# Swapping side chains in an antibody against a helix-turn-helix protein

The target, a helix-turn-helix protein from Paenibacillus algorifonticola: MHYSLGKCRLKFHLSERGMTQAEFARRMGYDVRLVSFYATGDRTMPQDVMYSVSRFLGCTMEELYEWDIKRD

The starting antibody Fv: VH: QVQLQQSGAEVKKPGESLKISCEASGYSFTSLRIGWVRQMPGKGLEWMGIIYFSDSLTRYSPPFQGQVTITADRSITTAYLEWSSLKASDTAMYYCARYQVSPKYAGLDPWGQGTLVTVSS VL: DIQMTQSPDSLAVSLGERATINCESSQTLYNSDVDKNILAWYQQKPGQPPKLLISWASNRASGVPDRFSGSGSGTSFTLTISSLQAEDVAVYYCQQFRKFPRTFGQGTRLEIK

Predicted starting complex, target first:
């Protein structure tokens, strides 16, 4: 039994604090297009990005994603 | 084990300044988020605003924008609610509460005991 | 802003009977990023601070008895007390936190009939 990444929760975390992806990108020094790719799940955050984002948002790295059971 | 301790009741006159506190124990400041809620006598709960200790972001509900100031001291995990000039209409109970957002739980838990502020001539 | 409207404003229910409190939002509270409805319920007993009862529209908070349940989705939500106890006399509030600013319902006073 393995777990895999589910939906990215970045949009939720930003929405509940009233912060746009553009504002978030600016504050983190990230490209806004890359932030959009993370938010939609088109790209997975690398571990160092997950940690940095979790520290900025005041959440755990685990809270940045849903986690799905992989049955294969 | 996690507690919020608010400062004591206040009796003030219109025009005076006031700063009340909410001290959190048992938390890392990086995850701490403190919201403030007003309850006027005999009335319901009103969301005032919030401070995120991780990035010092503050957000106010529109009626309170420019009317109060929310600040924090990260070194003692304490949030503050401040008026520069009190009005009689500021008479109310003021609660602080920790805002929690996790996969299992979301909402205000725990709440402080409340600080009664009375403003009268 | 998302307006939260509770109904009824007050109700009286006999001990052991079912109490139902409704909460309606002016916009959907469903968030597809977390696949949850962004709503909480609170209980405020006389002379006490509020206490969290329900997270995510349906998840009971720690220490909350099973007689309390939350249900609903989208814009319509219900708090149900399946068998009313004397200690359940309180004012009950819903709150949304899907969008800034966060907002509470006006409250529902529950009394013993």
């Amino acid at each position: 039994m393995h777990y895999s990444l589910g939906k990215c929760r970045l949009k939720f975390h930003l929405s509940e604090r009233g912060m746009t992806q553009a504002e978030f990108a600016r504050r983190m020094g990230y490209d806004v297009r890359l932030v959009s790719f993370y938010a939609t799940g088109d790209r997975t955050m690398p571990q160092d990005v997950m940690y940095s984002v979790s520290r900025f948002l005041g959440c755990t790295m685990e809270e940045l994603y849903e986690w799905d059971i992989k049955r294969d | 084990q996690v507690q919020l301790q608010q400062s004591g009741a206040e009796v003030k006159k219109p025009g005076e300044s006031l700063k009340i506190s909410c001290e959190a124990s048992g938390y890392s400041f990086t995850s701490l988020r403190i919201g403030w809620v007003r309850q006027m006598p005999g009335k319901g709960l009103e969301w005032m605003g919030i401070i995120y200790f991780s990035d010092s972001l503050t957000r106010y509900s529109p009626p309170f924008q420019g009317q109060v100031t929310i600040t924090a001291d990260r070194s003692i995990t304490t949030a503050y609610l401040e008026w520069s000039s009190l009005k009689a209409s500021d008479t109310a109970m003021y609660y602080c509460a920790r805002y929690q957002v996790s996969p299992k739980y979301a909402g205000l838990d725990p709440w402080g005991q409340g600080t009664l502020v009375t403003v009268s001539s | 802003d998302i307006q939260m409207t509770q109904s009824p404003d007050s109700l009286a229910v006999s001990l052991g009977e079912r109490a139902t409190i409704n909460c309606e939002s002016s916009q959907t509270l469903y968030n597809s990023d977390v696949d949850k409805n962004i709503l909480a319920w609170y209980q405020q007993k006389p002379g006490q601070p509020p206490k969290l009862l329900i997270s995510w529209a349906s998840n009971r908070a720690s220490g909350v008895p099973d007689r309390f349940s939350g249900s609903g989705s989208g814009t319509s939500f219900t708090l149900t007390i399946s068998s009313l106890q004397a200690e359940d006399v309180a004012v009950y509030y819903c709150q949304q936190f899907r969008k800034f600013p966060r907002t509470f319902g006006q409250g529902t006073r529950l009394e013993i009939k």

The site spans target residues Lys7 to Arg27 and Ser54 to Glu63, mixing charged side chains, Phe12, Phe56 and exposed loop backbone. HC and LC mark the antibody's heavy and light chains, each numbered sequentially; residues without a chain label are the target's. Every structure and outcome here is computed, not measured.

## HC Ser102Thr + HC Pro103Tyr

Do larger side chains help in CDR-H3, where the serine grazes Glu63 and the proline grazes Arg9 and Glu63?

Predicted binding is about the same, so the starting design remains the running best. The tyrosine meets Arg9 and Glu62 and hydrogen-bonds to the backbone of Glu62 and Tyr65, yet these additions bring no net benefit.

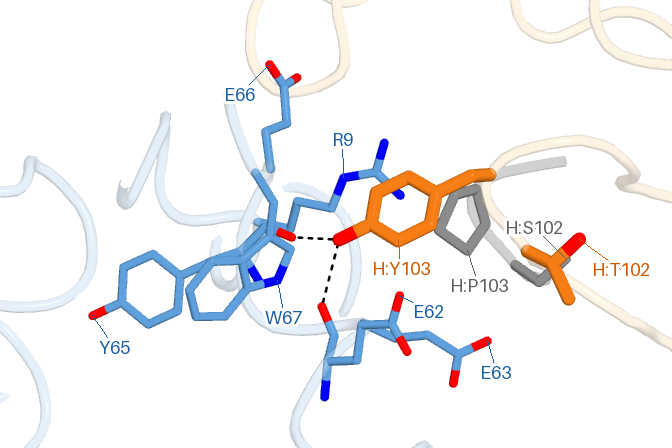
HC Ser102Thr + HC Pro103Tyr near Arg9, Glu62, Glu63 and Tyr65, with old side chains gray, new ones orange and target residues blue. Each close-up shows one of several predicted models, with close polar atoms joined by dashes; the text goes by what most predictions agree on, which may be fewer bonds.

## HC Tyr52Leu + HC Ser54Val + LC Arg102Leu

What happens when polar groups turn hydrophobic? HC Tyr52 hydrogen-bonds to Glu16 and rests against Arg17, HC Ser54 bonds to the Phe56 backbone, and LC Arg102 holds Glu16 by a salt bridge and a backbone hydrogen bond.

The result is a large predicted loss, with no reliable pose. None of the new side chains can hydrogen-bond, which probably leaves the target's polar groups unpartnered.

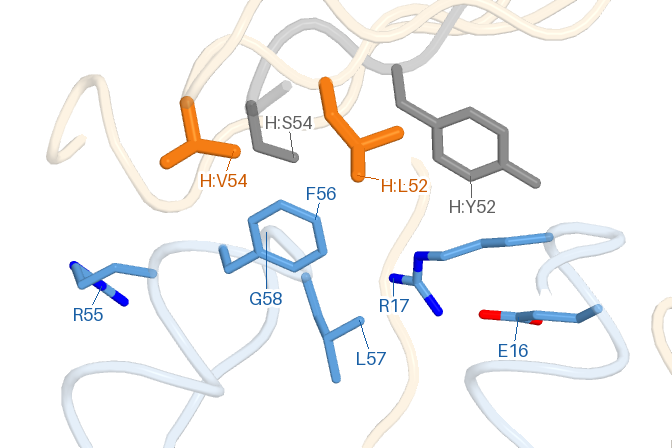
HC Tyr52Leu + HC Ser54Val beside Glu16, Arg17 and Phe56.

## HC Arg33Gln + HC Tyr52Ile + LC Phe97Thr

What if two partners of Glu16 change together? Besides the tyrosine, this round replaces HC Arg33, which salt-bridges Glu16 and bonds to the Leu57 and Gly58 backbone. LC Phe97 has no steady contact.

The variant underperforms in silico, and its placement is uncertain. Weakened recognition of Glu16 is a plausible cause.

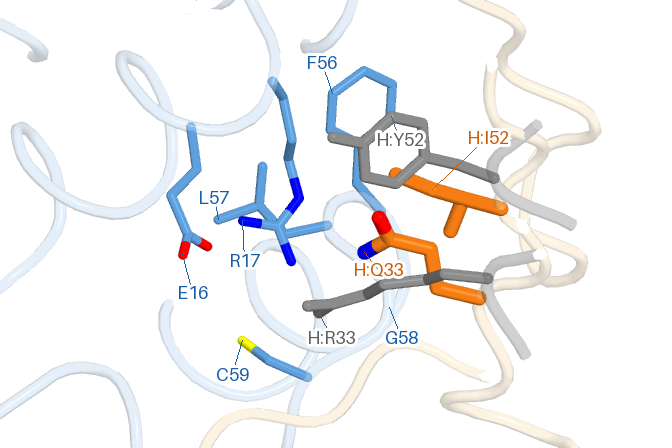
HC Arg33Gln + HC Tyr52Ile near Glu16, Arg17, Leu57 and Gly58.

## HC Tyr52Gly + HC Pro103Gly + LC Asp33Glu

How do two glycines and a longer acid fare? The tyrosine engages Glu16 and Arg17, the proline skims Arg9 and Glu63, and the aspartate lies against Lys11.

Predicted binding is weaker, again without a dependable pose. Glycine may loosen the loops, but all three unsettled variants lack HC Tyr52, making it the common suspect.

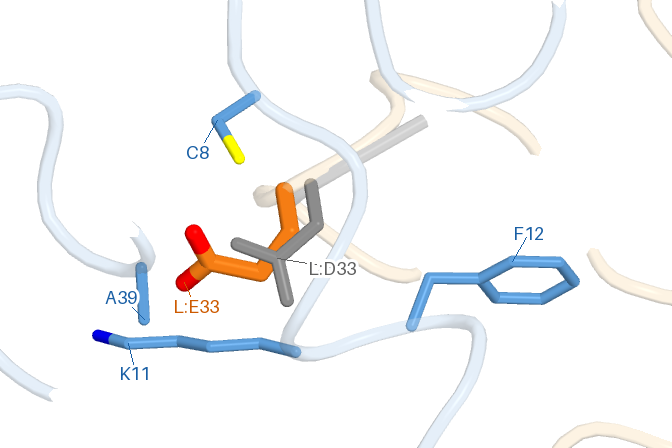
LC Asp33Glu near Lys11 and Phe12.

## HC Leu57Lys + LC Trp56Phe

The leucine covers Arg17 and Met19, and the tryptophan covers Phe12. What do a charge and a smaller ring do?

Predicted affinity hardly moves, and neither swap is kept. The lysine sits near like-charged Arg27, and the phenylalanine only brushes Arg9. New contacts, including HC Ser54 bonding to Arg17, may offset the backbone bonds that HC Arg59 loses.

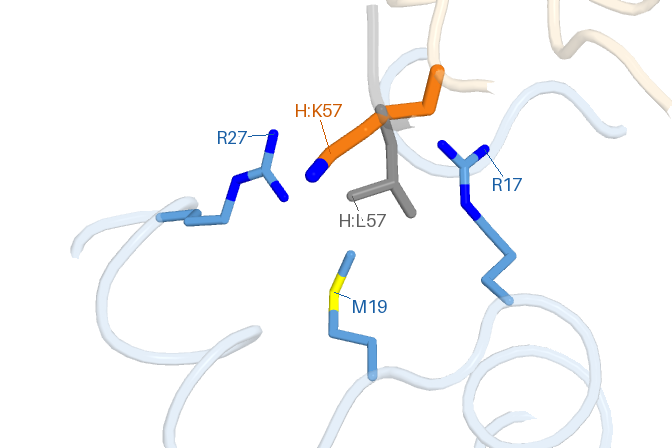
HC Leu57Lys among Arg17, Met19 and Arg27.

## HC Thr30Tyr + LC Phe100Leu

Does resizing peripheral residues matter? The threonine barely reaches Arg55 and Gly58, and the phenylalanine barely reaches Ser15 and Gly18.

The pair gives a predicted gain and becomes the running best. The tyrosine lies against Arg55 and Gly58, and the leucine against Arg17. Both turn glancing contacts into packing, so either could be responsible.

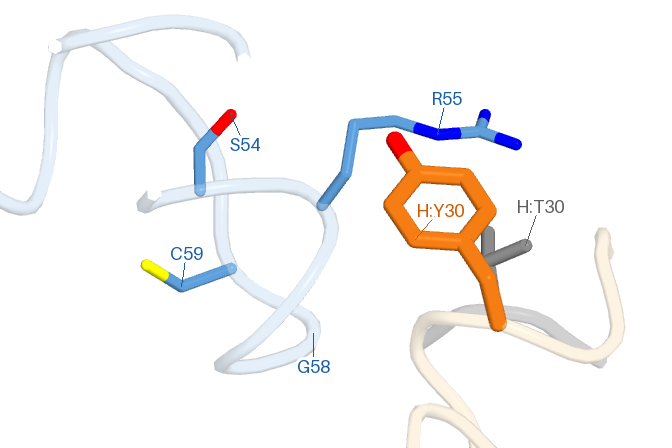
HC Thr30Tyr beside Arg55, Gly58 and Cys59.

## HC Ser31Arg + HC Val101Ile

What does extra reach do for a serine that skims Gly58 and a valine that sits on Phe12?

These swaps are expected to enhance affinity, and both carry forward. The arginine extends along Thr60 to a salt bridge with Glu63, while the isoleucine stays on Phe12. Charge pairing and a fuller hydrophobic fit may both contribute.

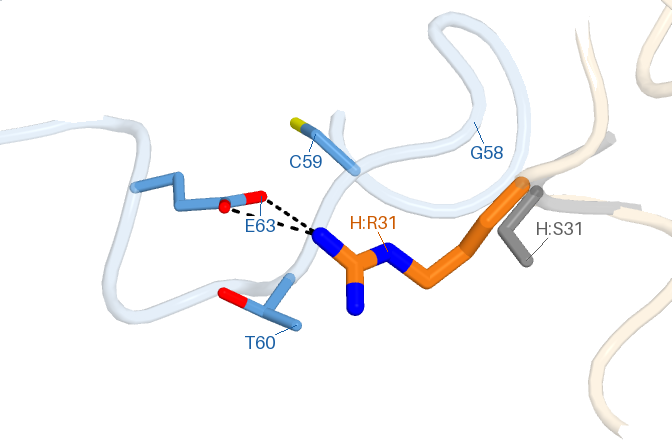
HC Ser31Arg near Gly58, Thr60 and Glu63.

## HC Asp55Leu + HC Ser102Gly

In the running best, the aspartate salt-bridges Arg17 and Arg27, while the serine just touches Glu63. How do leucine and glycine compare?

This design is expected to be a weaker binder. The leucine packs against Phe56, and the glycine loses contact. Hydrophobic packing probably cannot repay the loss of an acid between arginines.

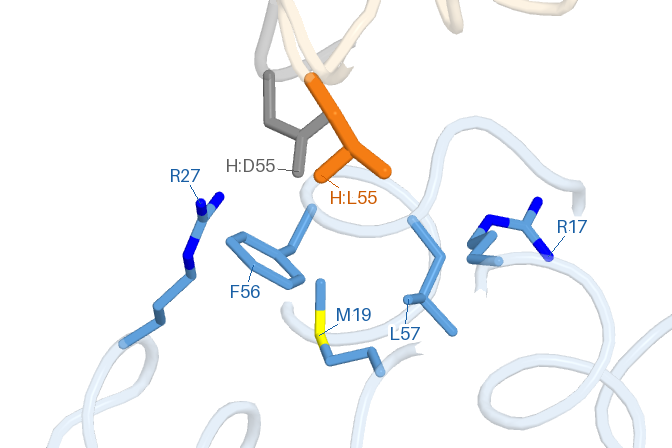
HC Asp55Leu among Arg17, Arg27 and Phe56.

## HC Tyr99Lys + LC Phe97Leu

The tyrosine rests on Glu16 and hydrogen-bonds to it; the phenylalanine has no lasting target contact. What follows when both rings go?

The variant outperforms in silico and takes over as the running best. The lysine keeps the packing and forms a salt bridge with Glu16. That seems the likelier cause, though the leucine, still out of contact, could act indirectly.

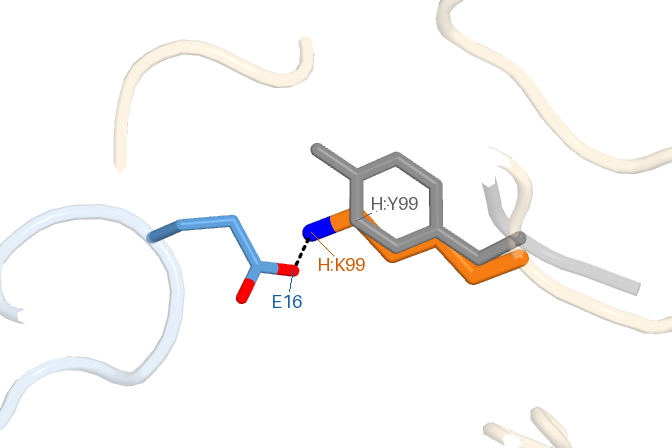
HC Tyr99Lys beside Glu16.

## HC Ser54Arg + LC Ile38Thr

Does a long cation suit the place where serine bonds to the Phe56 backbone? The accompanying swap replaces an isoleucine that grazes Phe12.

The pair is expected to reduce affinity. The arginine bonds to the Arg55 backbone instead, the threonine loses contact, and LC Arg102 gives up its Glu16 salt bridge. A bulky cation near Arg17 may shift the fit.

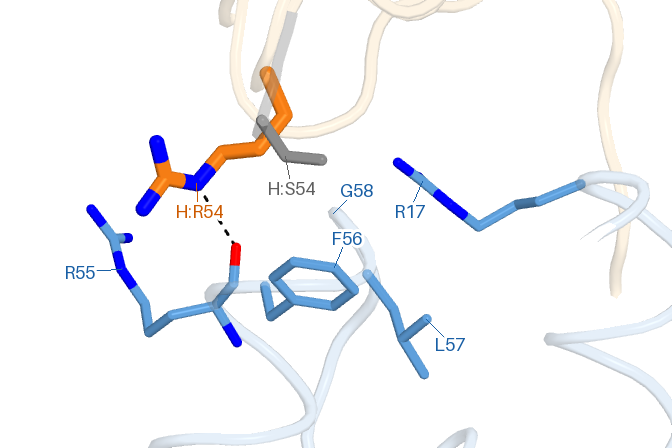
HC Ser54Arg near Arg17, Arg55 and Phe56.

## HC Arg59Ile + LC Arg102His

What do these arginines contribute? HC Arg59 bonds to the Arg17 and Gly18 backbone and salt-bridges Glu23, while LC Arg102 grips Glu16.

Replacing them brings a predicted loss. The isoleucine makes no steady contact, and the histidine scarcely meets Glu16. Both presumably lack the reach and charge for these partners.

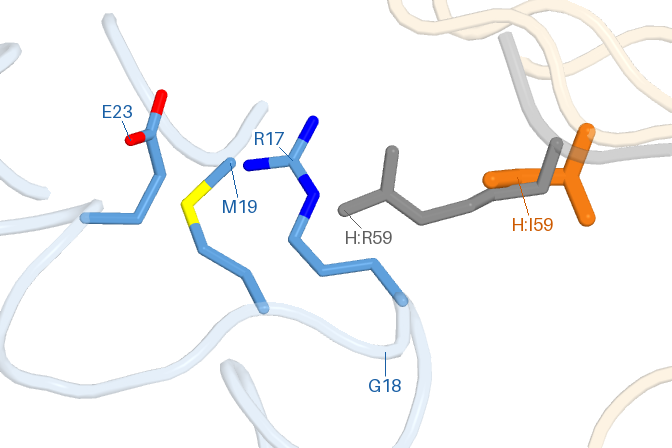
HC Arg59Ile near Arg17, Gly18 and Glu23.

## HC Ile101Pro + LC Arg102Tyr

How do rings perform in place of the isoleucine on Phe12 and the arginine on Glu16?

Predicted binding is weaker. The proline contacts Cys59 instead of Phe12, and the tyrosine keeps the Glu16 backbone bond but cannot form the salt bridge. Either loss could explain the decline.

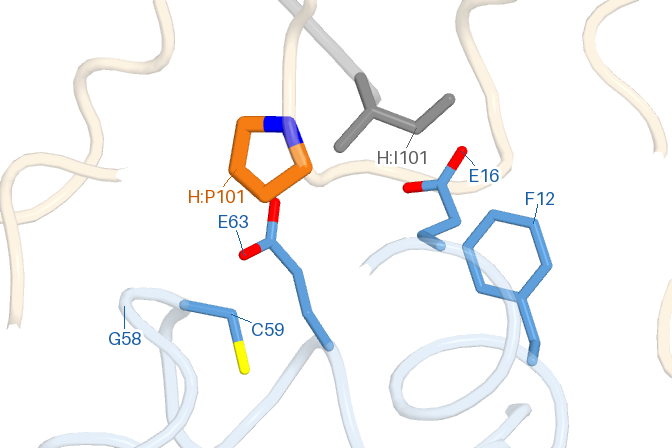
HC Ile101Pro among Phe12, Glu16 and Cys59.

## HC Ser54Thr + HC Leu57Lys

What about one added methyl at the serine bonded to Phe56, together with lysine for the leucine on Arg17 and Met19?

The design underperforms badly in silico. The threonine trades the Phe56 backbone for Arg17, and the lysine pairs with Glu23 but approaches Arg27. Since this lysine was tolerated earlier, the threonine or the changed context may be responsible; the contacts do not explain so large a drop.

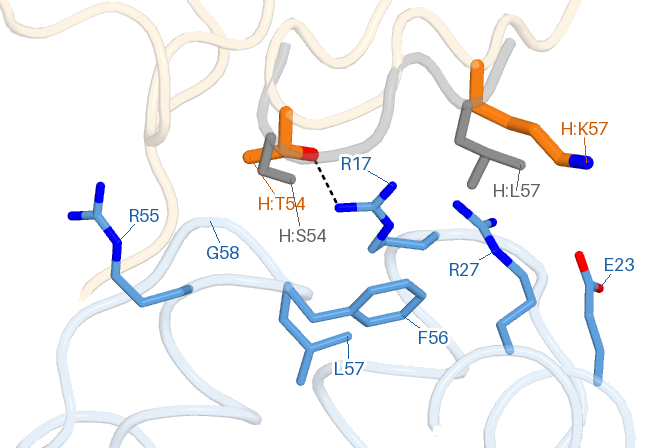
HC Ser54Thr + HC Leu57Lys near Arg17, Glu23, Arg27 and Phe56.

## HC Arg33Asn + HC Ala106His + LC Ile38Gly

The arginine salt-bridges Glu16 and bonds to the Gly58 backbone, the alanine has no steady contact, and the isoleucine skims Phe12. What does this reshuffle do?

It is expected to be a stronger binder and becomes the running best. The asparagine and glycine make no steady contact, but the histidine packs against Glu16 and hydrogen-bonds to it, and HC Pro103 settles onto Arg9 and Phe12. With HC Lys99 and LC Arg102 already on Glu16, HC Arg33 may have become redundant.

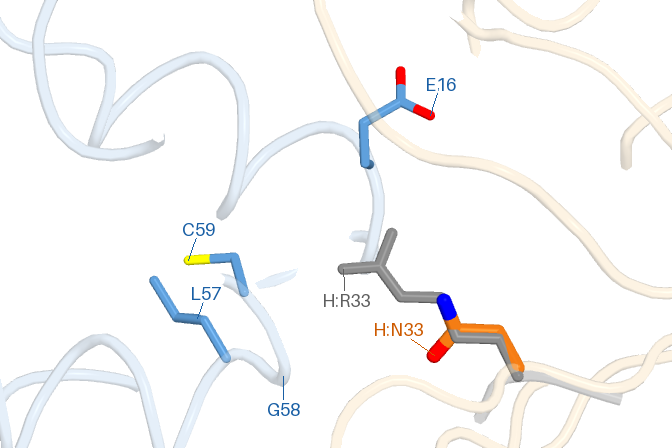
HC Arg33Asn near Glu16, Leu57 and Gly58.

## HC Arg59Ala + HC Ile101Leu + LC Leu100Ile

What comes of one truncation and two isomer swaps? The arginine holds Glu23 and the Arg17 and Gly18 backbone, the isoleucine touches Phe12 and Glu16, and the leucine touches Arg17.

Predicted binding is far weaker. The alanine loses contact and HC Leu101 leaves Phe12, while LC Ile100 stays on Arg17. The missing polar network and poorer packing probably both count.

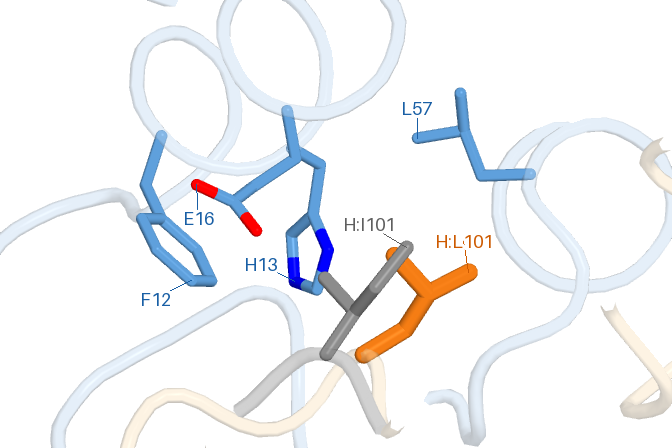
HC Ile101Leu near Phe12 and Glu16.

## What the target asks of a binder

The best design comes from round 14 and is expected to bind far more strongly than the start, with a confidently modelled interface.

Its sequence: VH: QVQLQQSGAEVKKPGESLKISCEASGYSFYRLNIGWVRQMPGKGLEWMGIIYFSDSLTRYSPPFQGQVTITADRSITTAYLEWSSLKASDTAMYYCARKQISPKYHGLDPWGQGTLVTVSS VL: DIQMTQSPDSLAVSLGERATINCESSQTLYNSDVDKNGLAWYQQKPGQPPKLLISWASNRASGVPDRFSGSGSGTSFTLTISSLQAEDVAVYYCQQLRKLPRTFGQGTRLEIK

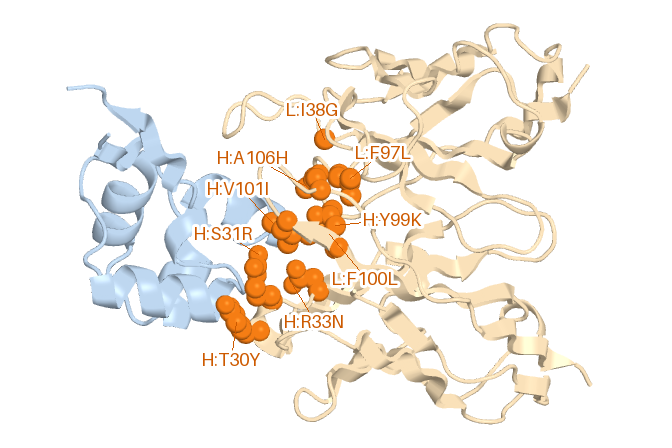
The final complex, with the target pale blue, the binder pale orange and side chains that differ from the start as orange spheres.

Because swaps came in groups, each position's role is an inference. The predictions favor surrounding Glu16 with cations and hydrogen-bond donors: HC Lys99, HC His106 and LC Arg102, with HC Tyr52 on its backbone. They favor complementary charges nearby, with HC Asp55 between Arg17 and Arg27, HC Arg59 on Glu23 and the Arg17 and Gly18 backbone, and HC Arg31 on Glu63.

Favored packing puts HC Ile101 on Phe12, joined by HC Pro103, LC Val34 and LC Trp56, with HC Tyr30 against Arg55 and Gly58 and LC Leu100 against Arg17. Small, polar HC Ser54 suits the Phe56 backbone.

The predictions discourage removing HC Tyr52, enlarging HC Ser54, drawing HC Ile101 off Phe12, and neutralizing HC Asp55, HC Arg59 or LC Arg102.